# Mutating a minibinder against a DUF2505 protein

The target is a DUF2505 domain-containing protein from Alkalimarinus.

Target sequence: MEVRDTHNYTQDVDTLFKYFCDSAQAQAKHEALGARNINLVKFESTDSTLNIIIEREVPADVPRAMKKFLSDWNHIKQVENWSGTPGEGYHCDISIEISGVPVTIVGTMDLAPEGSGCSNTVCLDINCGIPLVGKKLAELVASQSKTSMREEYEYVKTAVA

Starting binder sequence: SNFNYAIQLIILIHKALKYAKKNKEYKEKFMKILKKLEKYSPSEFKEVIEELIDFLEKLKKKQ

Co-folded model of the target and the binder:
């Protein structure tokens, strides 16, 4: 199941990439979005590259009646490998691993100039390996991931301003 | 968004299907859990939970 969204910024590509390279800002973003136990396993950058491995727990907002059967927290490992050219743009290969679930989330981000600002195009491919219902479950994850990407974008747009 | 709820739902379904293949008693326990999930889950998840319930009920009748 493919998910695509484009995020526009008034800042140029290099200003956005520099923001992404700031590990304190990455920590603050995940905290603001409700994560706990954030671990920046890898966070290495140059003027043109950024390599991130981040682990964190994120709340599932489980209804009280279901807390007996569902956990309040997901355990997430995210890998991002950025490369590019200052002034021209940056590309990222992204993968997201979630503990205990047969869901794969892989994709790309492309940060490119747009006018005097920039845009970041996110494209994810989401698959679920559960027999019979896996396609419908992947569709549900995809629709909810677009909402989550927008929430993250709204934070970043404000923070980088 | 209900992204992380969707993940928890998938984790539960995955575990339950794995164990329900091995034991009739686990199948019945899973059916009770699925009916609770249908009742208390956000509306966008109810259809897929209903389809799973219907599938498991059809398997039960064939045995």
């Amino acid at each position: 199941m493919e998910v695509r969204d484009t995020h526009n910024y008034t800042q140029d590509v290099d200003t956005l990439f520099k923001y992404f390279c700031d590990s304190a800002q990455a920590q603050a973003k995940h905290e603001a979005l409700g994560a706990r136990n954030i671990n920046l396993v890898k966070f290495e950058s140059t003027d043109s590259t950024l390599n991130i491995i981040i682990e964190r727990e994120v709340p599932a907002d489980v209804p009280r009646a279901m807390k007996k059967f569902l956990s309040d927290w997901n355990h997430i490992k995210q890998v991002e490998n950025w490369s590019g050219t200052p002034g021209e743009g940056y590309h990222c290969d992204i993968s997201i691993e979630i503990s205990g679930v047969p869901v794969t989330i892989v994709g790309t981000m492309d940060l490119a100039p747009e006018g005097s600002g920039c845009s970041n195009t996110v494209c994810l491919d989401i698959n679920c390996g559960i027999p019979l219902v896996g396609k419908k479950l992947a569709e549900l994850v995809a629709s909810q991931s677009k909402t989550s990407m927008r929430e993250e974008y709204e934070y970043v747009k404000t923070a980088v301003a | 968004s209900n992204f992380n709820y969707a993940i928890q739902l998938i984790i539960l379904i995955h575990k339950a299907l794995k164990y329900a293949k091995k034991n009739k008693e686990y199948k019945e326990k899973f059916m009770k859990i699925l009916k609770k999930l249908e009742k208390y889950s956000p509306s966008e998840f109810k259809e897929v939970i209903e389809e799973l319930i219907d599938f498991l009920e059809k398997l039960k009748k064939k045995q």

Every structure and change in binding described here comes from computational prediction, and none has been measured in an experiment.

## Ile33Ser

Ile33, in the binder's second helix, rests against target Phe69. With serine in its place, the variant is predicted to bind far worse than the starting design, which remains the incumbent. Serine still reaches Phe69, but the binder's N-terminus loses contacts with target Gln144, Thr147 and Glu151. A small polar side chain is probably a poor substitute for a branched hydrocarbon beside an aromatic ring.

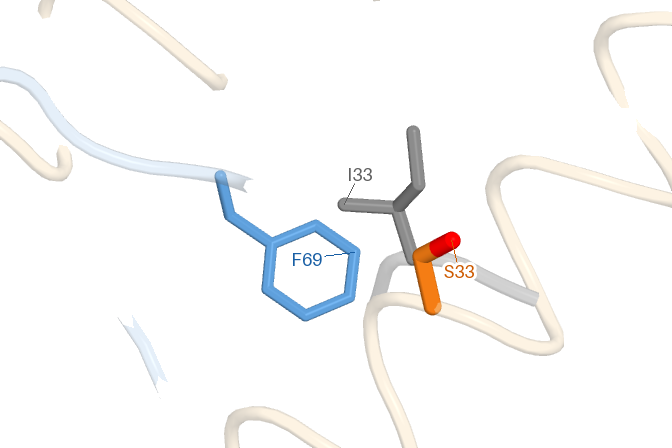
Ile33Ser beside target Phe69, with the old side chain in gray, the new one in orange and the target residue in blue. Throughout, dashed lines are the polar contacts of just the one model drawn; the text counts only contacts that most of the models share.

## Leu12Lys

In the binder's first helix, Leu12 touches target Leu70. The lysine variant underperforms the incumbent in silico and is set aside. Lysine keeps the Leu70 contact and hydrogen bonds to the backbone of target Phe69, while the binder shifts and its Ser1 loses contacts. The new bond apparently does not repay the cost of putting a charge against a nonpolar surface.

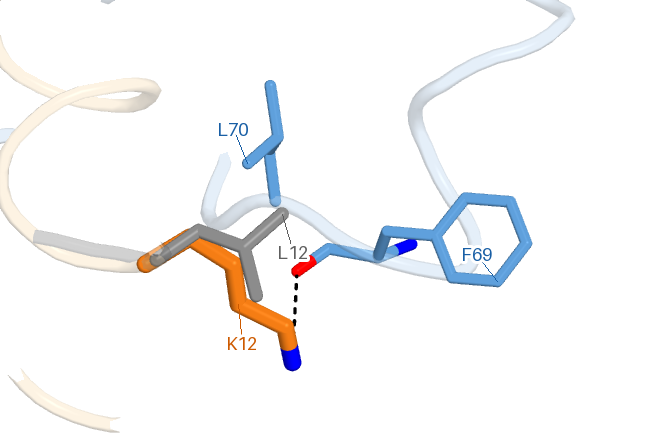
Leu12Lys with target Phe69 and Leu70.

## Glu44Asp

Glu44, in the binder's third helix, only grazes target Leu140 and Gln144. Shortening it to aspartate gives a poorer predicted binder, so glutamate stays. Asp44 settles against Leu140, and the contacts do not explain the decline. One possibility is aspartate's lower tendency to form a helix.

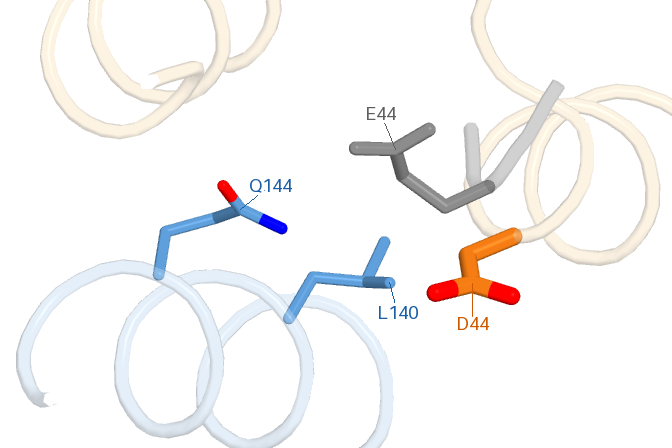
Glu44Asp with target Leu140 and Gln144.

## Val48Thr

Binder Val48 lies in the third helix against target Leu137, and threonine has a similar shape with a hydroxyl in place of a methyl. The variant is predicted to bind about as well as the incumbent and is not carried forward. Thr48 leans on target Leu140 instead, with gains and losses elsewhere. Some polarity seems tolerable here when size is preserved.

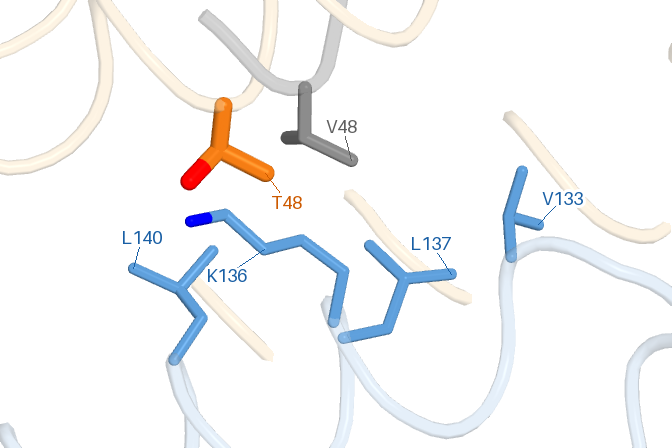
Val48Thr among target Val133, Lys136, Leu137 and Leu140.

## Tyr5Phe

Near the start of the binder's first helix, Tyr5 nestles against target Val62, Pro63 and Leu70. Removing its hydroxyl leaves predicted binding essentially unchanged, and the incumbent stands. The binder nevertheless moves, leaving Phe5 only brushing target Met66 and Gln144. New contacts, including those of binder Ala6 with target Leu140 and Val141, may offset what is lost.

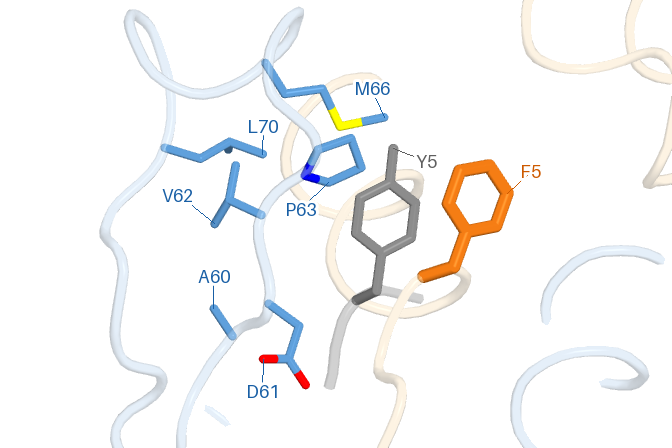
Tyr5Phe with target Ala60, Asp61, Val62, Pro63, Met66 and Leu70.

## Ala6Arg

Ala6, in the binder's first helix, makes only glancing contact with target Val141. The much longer arginine performs on a par with it in silico and is not adopted. Arg6 hydrogen bonds to target Ser143 and the backbone of Leu140, and lies along Gln144. Binder Ser1 loses contacts at the same time, so the gains and losses may cancel.

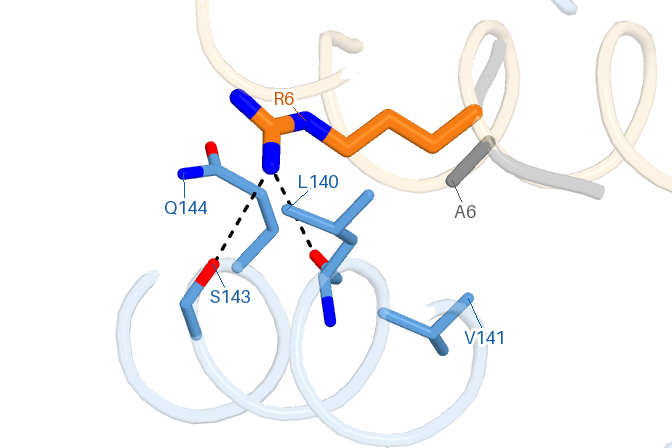
Ala6Arg with target Leu140, Val141, Ser143 and Gln144.

## Leu17Tyr

Farther along the first helix, binder Leu17 just reaches target Ile130. With tyrosine here, the variant is expected to be neither a stronger nor a weaker binder, so leucine stays. The binder shifts, and the new ring finds no consistent partner on the target. This position probably lies too near the edge of the interface to contribute much.

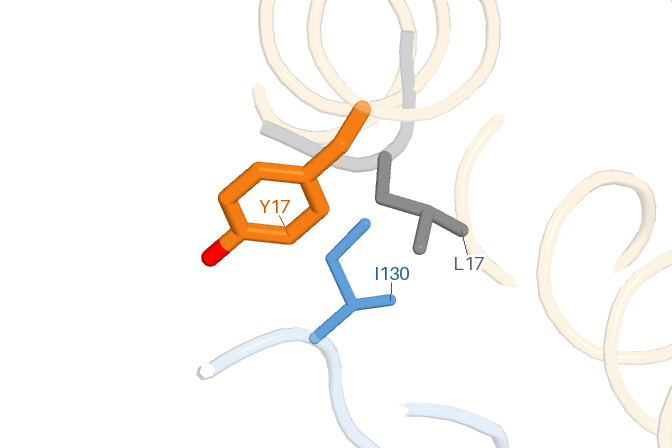
Leu17Tyr near target Ile130.

## Phe55His

Phe55, in the binder's third helix, sits against Leu132 in a target loop. The histidine variant outperforms the starting design in silico and becomes the incumbent. His55 keeps the Leu132 contact, and binder Ile10 now reaches target Cys128. A smaller, more polar ring may suit this spot, though such similar contacts leave the cause uncertain.

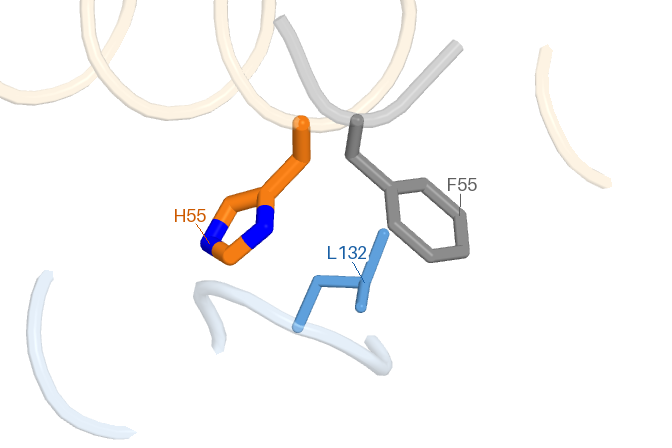
Phe55His beside target Leu132.

## Val48Ile

In the new incumbent, binder Val48 is surrounded by target Val133, Lys136, Leu137 and Leu140. Lengthening it to isoleucine is expected to make a weaker binder, and valine is retained. Ile48 loses Val133 while keeping the other neighbors. Together with the threonine variant, this suggests that fit matters more here than added hydrophobicity.

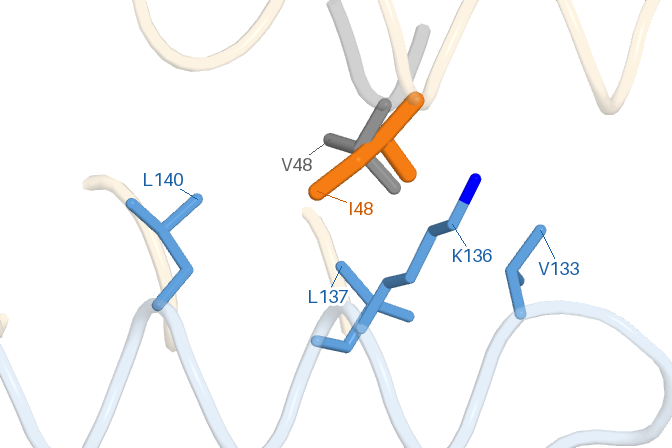
Val48Ile among target Val133, Lys136, Leu137 and Leu140.

## His14Phe

His14, in the binder's first helix, contacts the target loop residues Pro102 and Ile130. The phenylalanine variant is a poorer predicted binder and is dropped. Its ring touches the same residues, although binder Asn4 loses its packing against target Asn74. The local contacts offer no clear explanation, but the larger ring may subtly disturb how the helix sits.

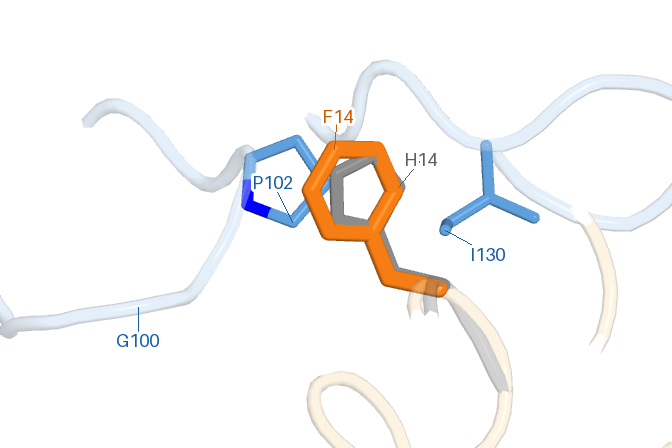
His14Phe with target Gly100, Pro102 and Ile130.

## Ile7Phe

Binder Ile7 points from the first helix toward Asn74 and Ile98 on the target's strands. With phenylalanine here, the variant is predicted to bind better and takes over as the incumbent, carrying His55 with it.

Phe7 keeps the old partners and also reaches target Val101, Ile105 and Val141. The broad ring probably fills a hydrophobic pocket between the target's strands and helix that isoleucine only partly occupies. The binder's N-terminus adjusts too: its Ser1 trades a hydrogen bond with target Ser148 for one with target Asp61, and its Phe3 leaves target Ile98 and meets Ser148.

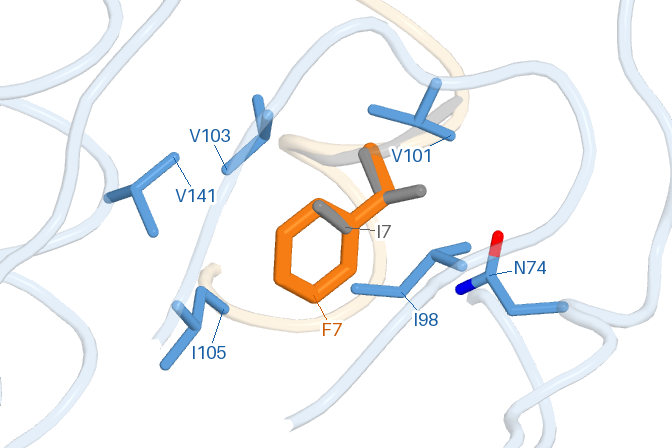
Ile7Phe among target Asn74, Ile98, Val101, Val103, Ile105 and Val141.

## Tyr40Leu

Tyr40, in the binder's second helix, covers target Ala65 and Met66. Changing it to leucine yields a far poorer predicted binder, and the incumbent is unchanged. The binder repositions, with Leu40 leaving that patch and making a hydrogen bond through its backbone to target Lys136. Tyrosine's reach and flat face may be what holds the second helix on its original side of the site.

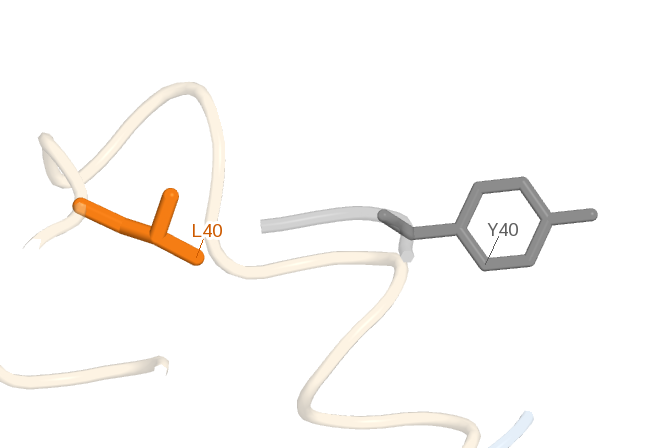
Tyr40Leu, with the earlier binder superimposed on the variant and no target residue near enough to draw.

## Ile11Lys

In the first helix, binder Ile11 lies over the target loop at Gly100 and Val101. The lysine variant underperforms in silico by a wide margin and is discarded. The binder sits differently, and Lys11 keeps Val101, leaves Gly100, touches target Leu70 and hydrogen bonds to target Asn74. The likely problem is a charge pressed against a nonpolar loop, where it would give up favorable interactions with water.

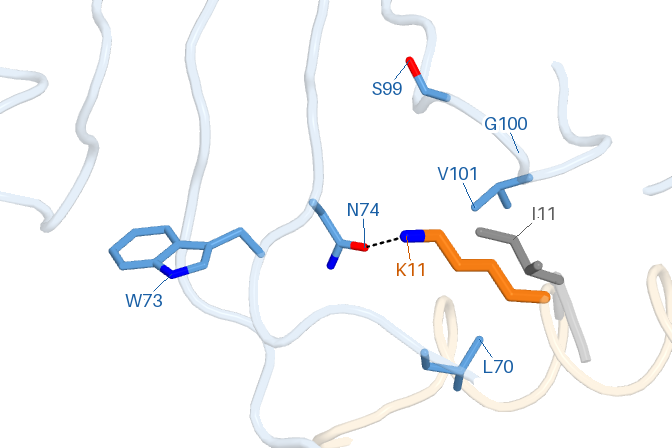
Ile11Lys with target Leu70, Trp73, Asn74, Ser99, Gly100 and Val101.

## Tyr5Phe revisited

In the current incumbent, binder Tyr5 touches target Val62, Pro63 and Leu70 and shares a backbone hydrogen bond with target Ala60. On this background, the phenylalanine variant is expected to be a much weaker binder, so tyrosine stays. The binder shifts, and Phe5 retains only Pro63.

The same mutation is neutral in the starting design, although it moves the binder in both cases. Tyrosine may support an arrangement that is more valuable once Phe7 and His55 are present. A mutation's effect need not transfer from one background to another.

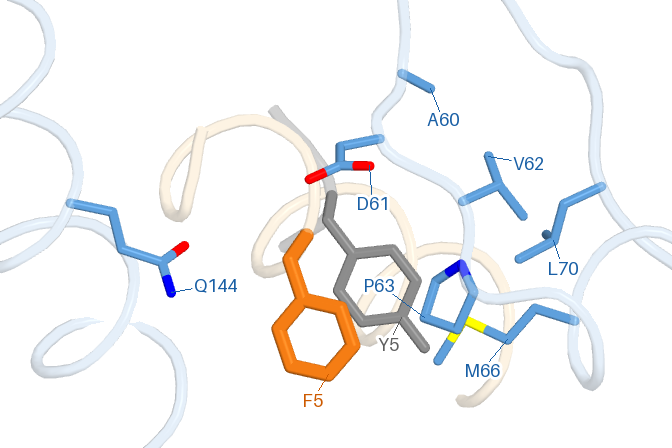
Tyr5Phe with target Ala60, Asp61, Val62, Pro63, Met66, Leu70 and Gln144.

## Leu12Lys revisited

Binder Leu12 still rests on target Leu70 in the incumbent. The lysine variant is again predicted to bind worse and is not kept. Lys12 holds the Leu70 contact, this time without a hydrogen bond to target Phe69, and binder Ile13 loses touch with target Leu137. A decline on both backgrounds supports the idea that this surface prefers an uncharged, hydrophobic partner.

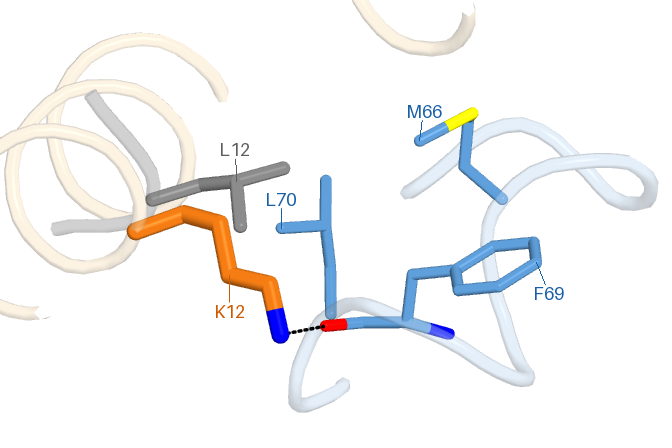
Leu12Lys with target Met66, Phe69 and Leu70.

## Asn2Lys

Asn2 opens the binder's first helix, where it lies against target Gln144 and hydrogen bonds to it. With lysine there, the variant is predicted to bind far worse, and asparagine is retained. Lys2 has no lasting contact with the target, the binder moves, and its Phe3 and Asn4 also lose interactions. The short amide may help position this end of the helix, and a positive charge is also generally unfavorable at a helix's N-terminus.

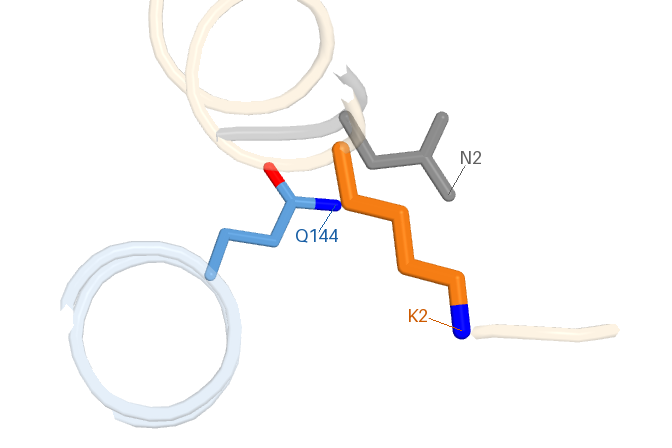
Asn2Lys near target Gln144.

## His14Ala

Binder His14 still contacts target Pro102 and Ile130, and alanine removes its ring altogether. The variant matches the incumbent in silico, more or less, and does not replace it. Ala14 only skims Ile130, which suggests that histidine's contacts add little. The earlier result with phenylalanine therefore more likely reflects a cost of that ring than a need for histidine.

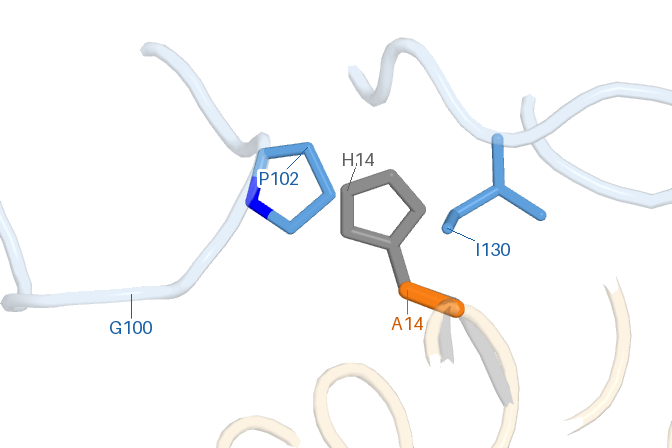
His14Ala with target Gly100, Pro102 and Ile130.

## The final design

The best design carries Ile7Phe and Phe55His, and it is predicted to bind far better than the starting design, with a confidently modelled interface.

Final binder sequence: SNFNYAFQLIILIHKALKYAKKNKEYKEKFMKILKKLEKYSPSEFKEVIEELIDHLEKLKKKQ

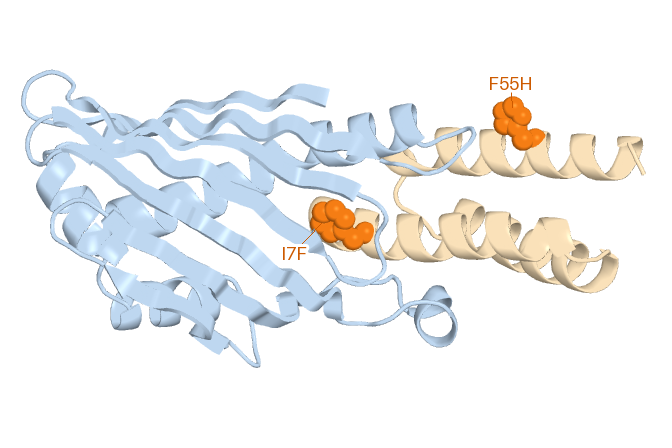
The whole final complex, with the target in pale blue, the binder in pale orange and the side chains of binder Phe7 and His55 as orange spheres.

## What this target wants from a binder

The predictions favor a first helix that presents a hydrophobic face to the target. At binder position 7, they prefer an aromatic ring that reaches target Ile98, Val101, Ile105 and Val141. Positions 11 and 12 do best with their aliphatic side chains, against target Val101 and Leu70 respectively. Binder Asn2, bonded to target Gln144, and binder Tyr5, beside target Val62 and Pro63, appear to keep the helix in place. The binder's Phe3, Asn4, Gln8 and Ile10 also line the modelled interface, and its Glu51 forms a salt bridge with target Lys136, but no variant tests these positions.

On the binder's second helix, the predictions favor Ile33 against target Phe69 and the Tyr40 ring over target Ala65 and Met66. On the third, they favor glutamate over aspartate at 44, a valine-sized side chain at 48, and histidine over phenylalanine at 55. Binder positions 6, 14 and 17 each tolerate a substitution without a predicted gain.

The changes to avoid are lysine at binder positions 2, 11 or 12, serine at 33, leucine at 40, and extra hydrophobic bulk at 14 or 48, along with loss of the Tyr5 hydroxyl in the final design. Overall, the predictions reward a well-filled hydrophobic pocket, whereas a new hydrogen bond alone is no assurance of better predicted binding.